Antibody substitutions against a polyhydroxyalkanoic acid system family protein

The surface covered by the binder lies across the helices of a polyhydroxyalkanoic acid system family protein from Desulfonatronovibrio and extends onto neighbouring strands and a loop. It mixes aliphatic and aromatic side chains with charged ones, most of them acidic. The binder is an antibody Fv, numbered sequentially along each chain. Every structure and outcome described here is computed, and none comes from a binding experiment.

Target sequence: MPHASIVVKTPLNPDTVLKRIQYLADDLLKEHGTQVITLHNNLDSENPDVTLNIGGYTLHGRLFIYSGWVELNVKYPWTASIYKNKIKQEVHEILYSLLNGDT

Starting design: VH: QVQLVQSGAEVKKPGSSVKVSCKASGGGLLLDLDSWVRQAPGQGLEWMGRIRPYLGGTNYAQKFQGRVTITADKSTSTAYMELSSLRSEDTAVYYCARIVFHISPDVFDSAMAVWGQGTAVTVSS VL: DIQMTQSPSSLSASVGDRVTITCRASQSVEALVSWYQQKPGKAPKLLIYAASKLQSGVPSRFSGSGSGTDFTLTITSLQPEDFATYYCQQSYSPTWTFGQGTKVEIK

Computed backbone of the complex, before any changes:
């Protein structure tokens, strides 16, 4: 499967990034019964596997957390390659809001 | 089955603000995107902006940046568009629209699939 | 913002005619163009998304094509209910834009 790399700058330190994403994921589930993002940290708690739900469709990826920025690498089917820039845009907006938006 | 019901017509003076509401029924605001579009009399459609209610992100058309504010109340499934510093050229019908994703292994797009009935706003002295 | 330029601005046609409306983007929008129909006093109605995909409930006489900067909406056999104004719209940018519209009138 082809991959798209999404980079978001954030002033949050790496531990705060994971806590913030987990908190917002839990809040969305509790408040609205739905997951927008899920962190899967069974084997690598520092660079977790991620699932994103966009419009009922699930994208799979992996989160890489650095000092001052985060990279999310998402998989998409090669048949959707013409939409690569739209996929990156939507994932970027979600990730940016999770890390830098109002809470 | 989602329906969007907008607030009633308004008459406003120049320099004031207007806040139009858009209430969703049958679907709520969960994970949905709401868009705002206006149409001046005899003119075409003009996209104003959108909001992603749960994550709170907004995007505004350059023309309206600084004058438009789009918000949502998740508890009432209601979105709001506020336009400030009104002028006579802001006289228009204002629509809310639900953005629906069309996603499959070979398509990744979104479009305004469900529309409110429109709210007429008249700006006159 | 990406400019979307439609042509023609208006056209006259008879029932049964084939009608073609074009839309040009000021830069590539890939295949991220939607087409809408609007009748006087009514909200717009989505016809086509992703340049060529037919929205549920839309008659098969409507079709769309194009990618990059040039897009076309075609009605293969115009019906009385098709006299309306048509708009293209790009969803490529975070800031969406409409074309200025094409009015289809009865001849």
């Amino acid at each position: 499967m082809p991959h798209a790399s999404i980079v978001v700058k954030t002033p949050l330190n790496p531990d705060t990034v994971l806590k913030r994403i987990q908190y917002l994921a839990d809040d969305l589930l509790k408040e609205h019964g739905t997951q927008v993002i899920t962190l899967h940290n069974n084997l690598d708690s520092e660079n977790p596997d991620v699932t994103l739900n966009i419009g009922g469709y699930t994208l799979h990826g992996r989160l890489f957390i650095y000092s001052g920025w985060v990279e999310l690498n998402v998989k998409y089917p090669w048949t959707a390659s013409i939409y690569k820039n739209k996929i990156k845009q939507e994932v970027h907006e979600i990730l940016y809001s999770l890390l830098n938006g109002d809470t | 089955q989602v329906q969007l019901v907008q607030s009633g017509a308004e008459v406003k003076k120049p320099g004031s603000s207007v806040k139009v509401s858009c209430k969703a029924s049958g679907g709520g605001l969960l994970l949905d995107l709401d868009s705002w579009v206006r149409q001046a009399p005899g003119q075409g459609l003009e996209w104003m902006g959108r909001i992603r209610p749960y994550l709170g992100g907004t995007n505004y058309a350059q023309k309206f940046q600084g004058r438009v504010t789009i918000t949502a109340d998740k508890s009432t499934s209601t979105a709001y568009m506020e336009l400030s510093s009104l002028r006579s050229e802001d006289t228009a019908v204002y629509y809310c629209a639900r953005i629906v994703f069309h996603i499959s292994p070979d398509v990744f797009d979104s479009a305004m699939a469900v529309w409110g009935q429109g709210t007429a706003v008249t700006v006159s002295s | 913002d990406i400019q979307m330029t439609q042509s023609p601005s208006s056209l006259s046609a008879s029932v049964g005619d084939r009608v073609t409306i074009t839309c040009r983007a000021s830069q590539s929008v890939e295949a991220l163009v939607s087409w809408y129909q609007q009748k006087p006093g009514k909200a717009p109605k989505l016809l086509i998304y992703a340049a060529s995909k037919l929205q549920s409930g839309v008659p098969s006489r409507f079709s769309g094509s194009g990618s990059g900067t040039d897009f076309t909406l075609t009605i293969t056999s115009l019906q009385p209910e098709d006299f309306a104004t048509y708009y293209c719209q790009q969803s490529y940018s975070p800031t969406w834009t409409f074309g200025q519209g094409t009015k289809v009138e009865i001849k």

At the outset, CDR-H3 reaches the target's I54, Y57 and Y83, CDR-H2 pairs arginines with its E90 and E93, and the light chain lies against the stretch from Y83 to Q89 of the target. Each round modifies the parent, meaning the best design so far, and is compared with it.

Round 1 combines heavy-chain P105G and F108G, and the predicted effect is strongly negative. In the parent, heavy-chain F108 rests against target I54, Y83, K86, I87 and E90, while the proline's backbone hydrogen-bonds to target T79 and A80. The variant cannot be placed reliably. Glycine removes the aromatic packing and probably loosens the loop, and either change could be responsible.

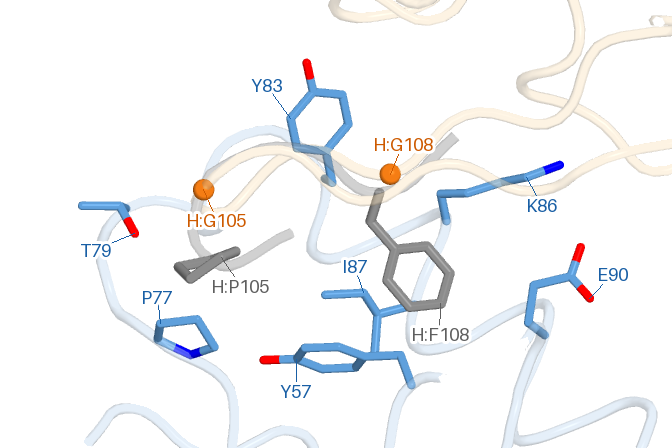
Heavy-chain P105G and F108G are overlaid on the parent's pose near target Y57, T79, Y83 and K86, with old side chains gray, new ones orange and target residues blue. These views use one predicted model apiece and draw its polar contacts as dashes; the text follows the consensus of the predictions, so the two can differ.

Round 2 makes heavy-chain S104T, which ranks about level with the parent and is not kept. Neither serine nor threonine holds a steady contact with the target. The backbone hydrogen bond between heavy-chain P105 and target A80 disappears, which suggests that this bond is dispensable.

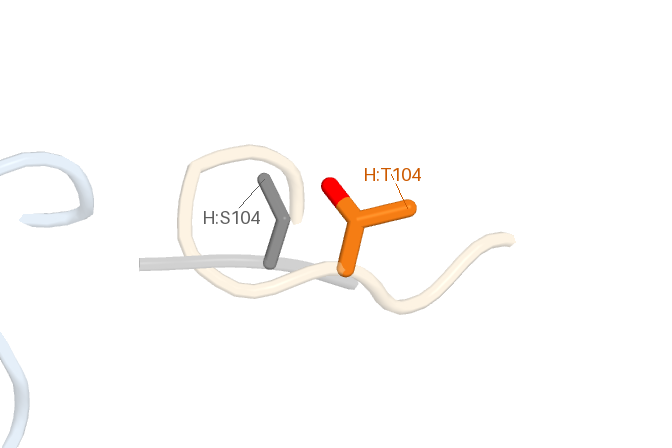
Heavy-chain S104T is shown with no target residue close enough to draw.

Heavy-chain L55N and F108R, in round 3, give a far poorer predicted binder. The leucine covers target I94 and S97 in the parent, and the phenylalanine sits among largely nonpolar atoms. No dependable arrangement emerges for the variant, plausibly because burying an amide or a charge in these places means giving up favorable contact with water.

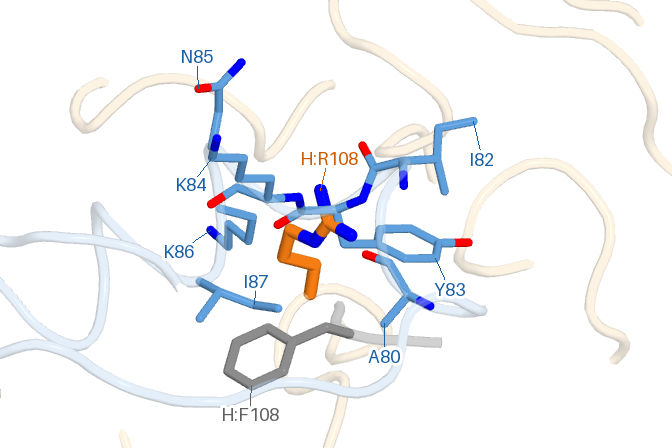
Heavy-chain F108R is overlaid on the parent's pose beside target Y83, K86 and I87.

Round 4 pairs heavy-chain P105Y with S110E and ranks far lower. The parent's proline lies at the target loop bearing T79 and A80, and its serine only grazes target K86. A glutamate might in principle pair with that lysine, but the variant's placement is too uncertain to show this or to separate the two substitutions.

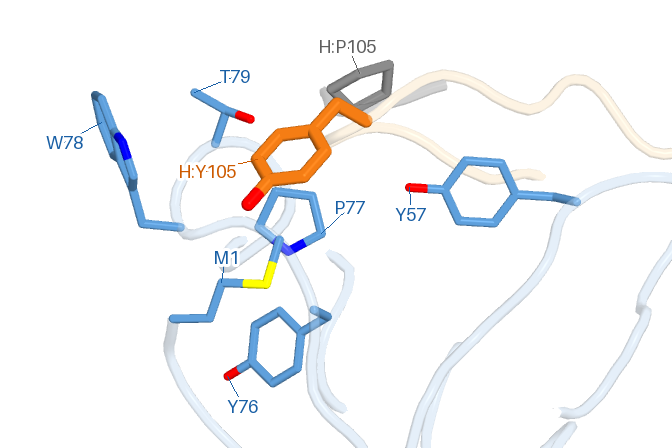
Heavy-chain P105Y is superimposed on the parent's pose near target Y57, P77 and T79.

In round 5, light-chain L32I is predicted to weaken binding. The leucine lies against target Y83 and K86, whereas the isoleucine's contacts cannot be assigned with confidence. The two residues are isomers, so shape is the likely cause: branching nearer the backbone may keep isoleucine from fitting the same space.

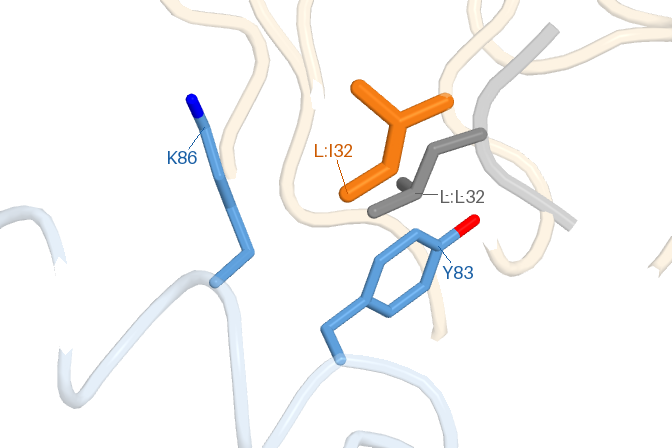
Light-chain L32I appears beside target Y83 and K86.

Round 6 introduces heavy-chain F108R and S110D, with a large negative predicted effect. Charges replace both the ring that meets target Y83 and I87 and the serine near target K86, and the modelled complex becomes unreliable. Arginine would be an awkward neighbour for that lysine, although, as in round 3, it is not tested alone.

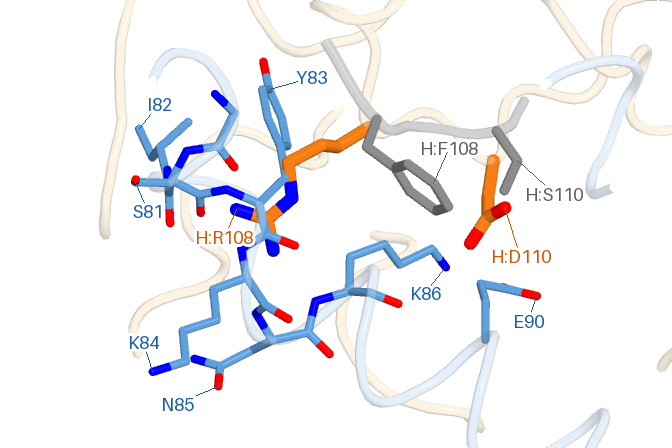
Heavy-chain F108R and S110D are laid onto the parent's pose near target Y83, K86 and E90.

Round 7 brings together heavy-chain L31F, L55S, F101L and D106Q, and the variant ranks far below the parent. The original residues contact target V36, the I94 and S97 patch, E90 and T79, respectively. Disturbing all three heavy-chain binding loops may spoil the fit in several places, but without a trustworthy model the loss cannot be apportioned.

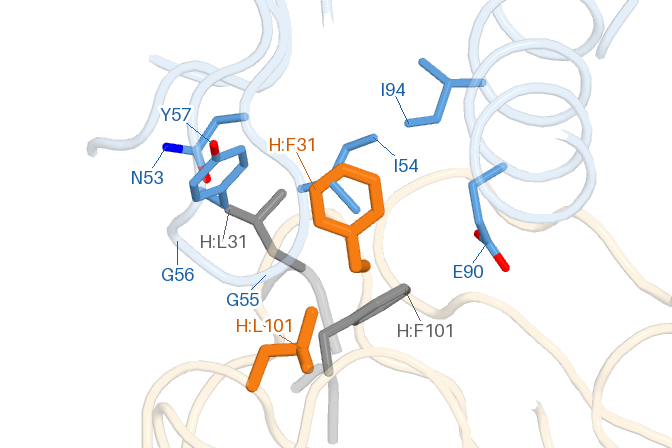
Heavy-chain L31F and F101L are overlaid on the parent's pose near target I54, Y57, E90 and I94.

Heavy-chain I103P and light-chain L32T, in round 8, are predicted to weaken binding greatly. The isoleucine nestles against target I54 and Y57, and the leucine against target Y83 and K86. The new contacts are unresolved, but proline may bend CDR-H3, and threonine is smaller and more polar than leucine, with the same early branching as the isoleucine of round 5.

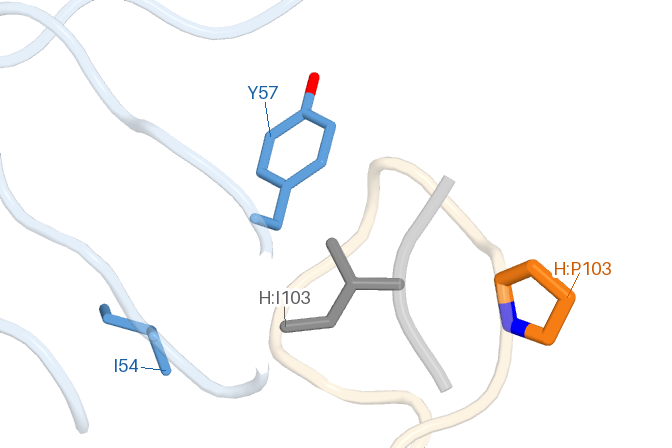
Heavy-chain I103P is superimposed on the parent's pose beside target I54 and Y57.

Round 9 makes light-chain P94L, which ranks higher and becomes the parent. Proline touches target Q89, whereas leucine reaches both Q89 and E93, a turn further along the target helix. The longer side chain probably helps by covering the nonpolar stems of these polar residues. The gain comes even though heavy-chain R50 loses its salt bridge to target E93 and heavy-chain V107 its contact with target Y83.

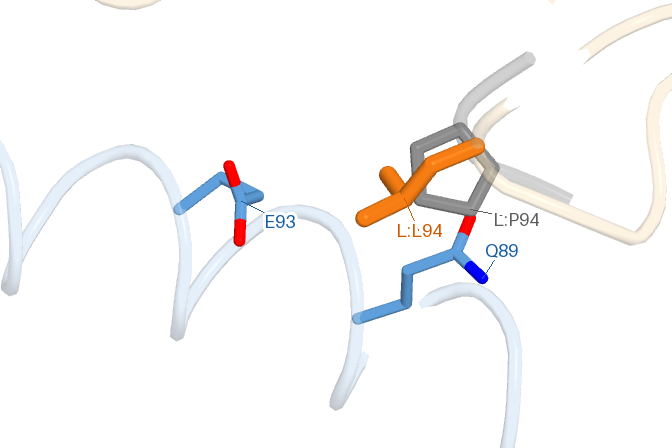
Light-chain P94L appears with target Q89 and E93.

Round 10 combines heavy-chain G57S with light-chain E30D; the predicted effect is positive, and both are carried forward. Where glycine only brushes target S97, serine hydrogen-bonds to target E93. The shorter light-chain acid exchanges a hydrogen bond to target N85 for packing against target I82. Elsewhere, heavy-chain R50 regains its salt bridge to target E93 and heavy-chain L29 meets target H32. Fuller pairing of that glutamate is a plausible explanation, though neither substitution is isolated.

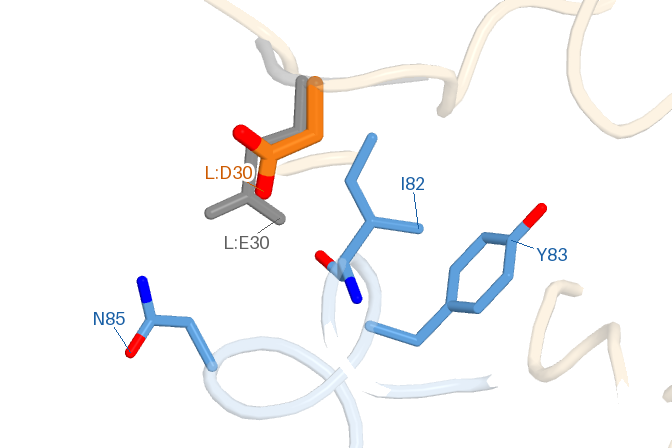
Light-chain E30D is shown near target I82, Y83 and N85.

In round 11, heavy-chain R50H, Y54F, S104Y and P105E yield a much poorer predicted binder. The parent's arginine bridges target E90 and E93, its tyrosine lies on target L24 and L28 and hydrogen-bonds to D27, and its proline rests on target Y57. The serine makes no lasting contact. The variant has no well-defined position, but a mostly neutral histidine would be expected to lose the salt bridges, and phenylalanine has no hydroxyl to offer the aspartate.

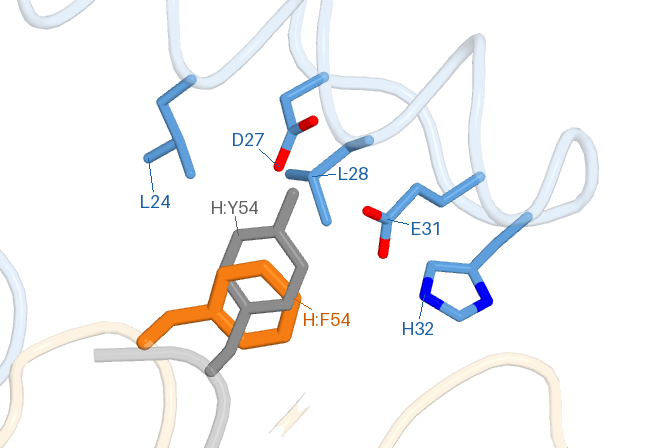
Heavy-chain Y54F is laid onto the parent's pose among target L24, D27, L28 and H32.

Round 12 tests heavy-chain A113D, which ranks lower. Neither residue steadily contacts the target, yet the interface shifts. Heavy-chain Y54 leaves target L24 and D27 for H32, heavy-chain L30 loses target L28, and heavy-chain F101 and F108 gain target I54. The effect appears indirect, perhaps arising from a new charge near the base of CDR-H3.

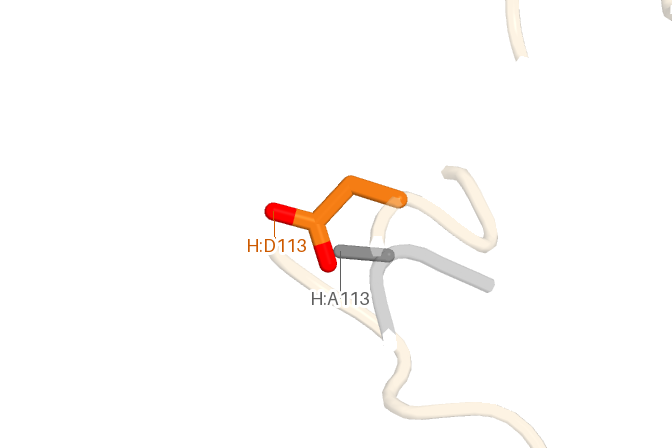
Heavy-chain A113D is shown without any target residue in drawing range.

Heavy-chain N59D and P105F, in round 13, have a negative predicted effect. The asparagine skims target E93, so aspartate puts like charges close together, and heavy-chain S57 loses its hydrogen bond to the same glutamate. Phenylalanine retains the proline's contacts with target Y57 and T79 but not the bond to A80. Since that bond is lost without cost in round 2, repulsion is the likelier cause, though this remains an inference.

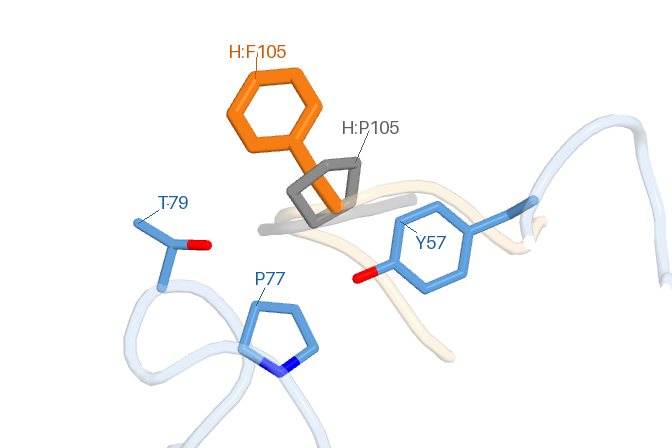
Heavy-chain P105F appears beside target Y57, P77 and T79.

Round 14 makes heavy-chain L31N, R52F, L55Q and S57Y, which together rank far lower. In the parent, the first leucine is only marginally in touch with target I94, but the arginine bridges target E90 and E93, the second leucine covers target I94 and S97, and the serine bonds to target E93. No convincing complex is found, probably because much of the hold of CDR-H2 on this helix is replaced at once.

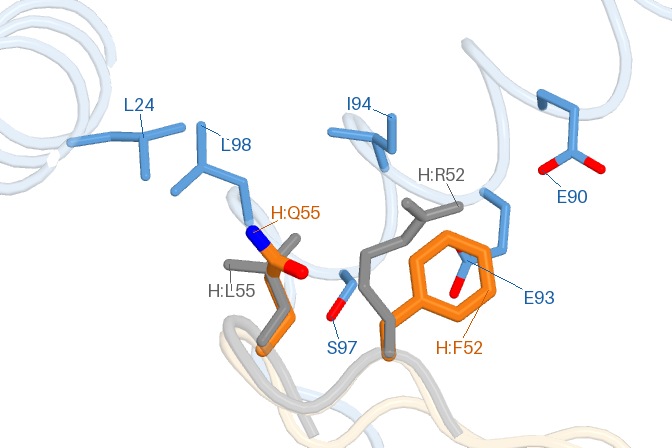
Heavy-chain R52F and L55Q are overlaid on the parent's pose near target E90, E93, I94 and S97.

Round 15 joins heavy-chain L31F, S57P and D106F to light-chain L94N and is predicted to weaken binding sharply. Heavy-chain L31 and D106 make only glancing contacts in the parent, while the serine bonds to target E93 and the light-chain leucine leans on target Q89. Losing the hydroxyl and the nonpolar cover could explain the result, as could crowding by the new rings; the variant's geometry is too doubtful to decide.

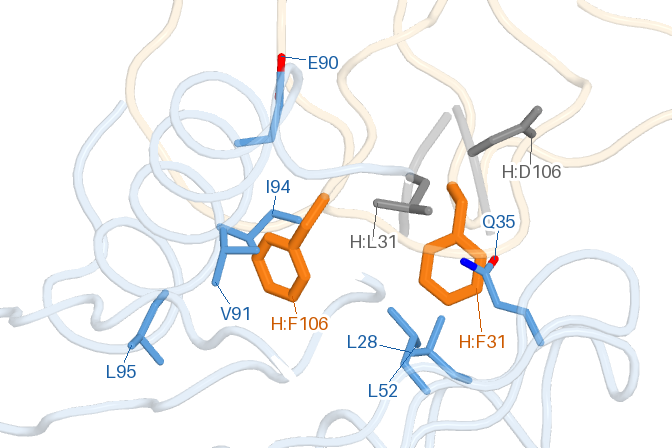
Heavy-chain D106F and L31F are superimposed on the parent's pose with target L28, E90, V91 and I94.

In round 16, heavy-chain G28I, H102F and S104T with light-chain W96Y give a better predicted binder, and all four enter the parent. The isoleucine lightly touches target H32, where glycine has no steady contact. Heavy-chain positions 102 and 104 still lack a stable partner on the target, and the tyrosine grazes target K86 as the tryptophan does. These contacts do not explain the gain.

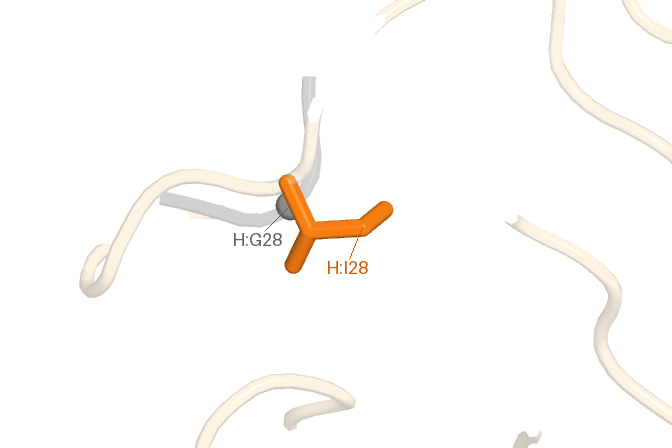
Heavy-chain G28I is shown with no target residue near enough to include.

Round 17 pairs heavy-chain F108P with light-chain A31K and ranks far lower. Proline keeps target Y83 but gives up the ring's contacts with target K86, I87 and E90, and the lysine loses the alanine's faint contact with target I82 and Y83. Backbone hydrogen bonds also vanish between heavy-chain P105 and target T79 and A80, and between light-chain L94 and target Q89, although heavy-chain L30 gains target L24. The missing ring is a likely contributor, but the lysine's part is unknown.

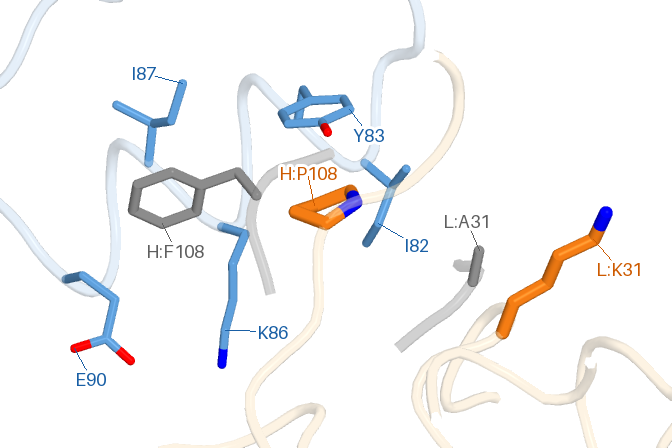
Heavy-chain F108P and light-chain A31K appear with target I82, Y83, K86, I87 and E90.

The best design overall is that of round 16, carrying heavy-chain G28I, G57S, H102F and S104T and light-chain E30D, P94L and W96Y. It ranks far higher than the starting design, and its interface is predicted with moderate confidence.

Final design: VH: QVQLVQSGAEVKKPGSSVKVSCKASGGILLLDLDSWVRQAPGQGLEWMGRIRPYLGSTNYAQKFQGRVTITADKSTSTAYMELSSLRSEDTAVYYCARIVFFITPDVFDSAMAVWGQGTAVTVSS VL: DIQMTQSPSSLSASVGDRVTITCRASQSVDALVSWYQQKPGKAPKLLIYAASKLQSGVPSRFSGSGSGTDFTLTITSLQPEDFATYYCQQSYSLTYTFGQGTKVEIK

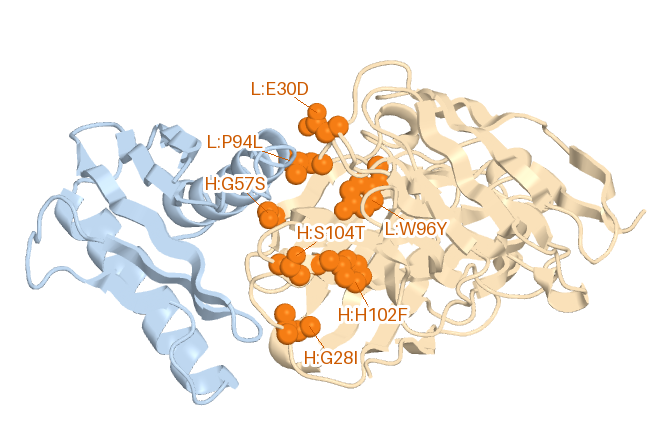
The whole final complex is shown with the target pale blue, the binder pale orange and side chains that differ from the start as orange spheres.

The predictions favor a binder with an aromatic ring at heavy-chain 108 against target Y83, K86, I87 and E90, and with leucine at light-chain 32 on the same patch. They favor arginines at heavy-chain 50 and 52 facing target E90 and E93, supported by a small hydrogen-bond donor at heavy-chain 57. Around these, the preferred design places heavy-chain L55 on target I94, heavy-chain Y54 at target D27 and L28, heavy-chain P105 by target Y57 and T79, light-chain D30 by target I82, and light-chain L94 across target Q89 and E93.

Of these preferences, only the two light-chain leucines rest on single substitutions; the others are inferred from combined changes and their contacts. With that reservation, the predictions argue against glycine, proline or arginine at heavy-chain 108, polar residues at heavy-chain 55, side chains that branch next to the backbone at light-chain 32, and aspartate at heavy-chain 59 or 113.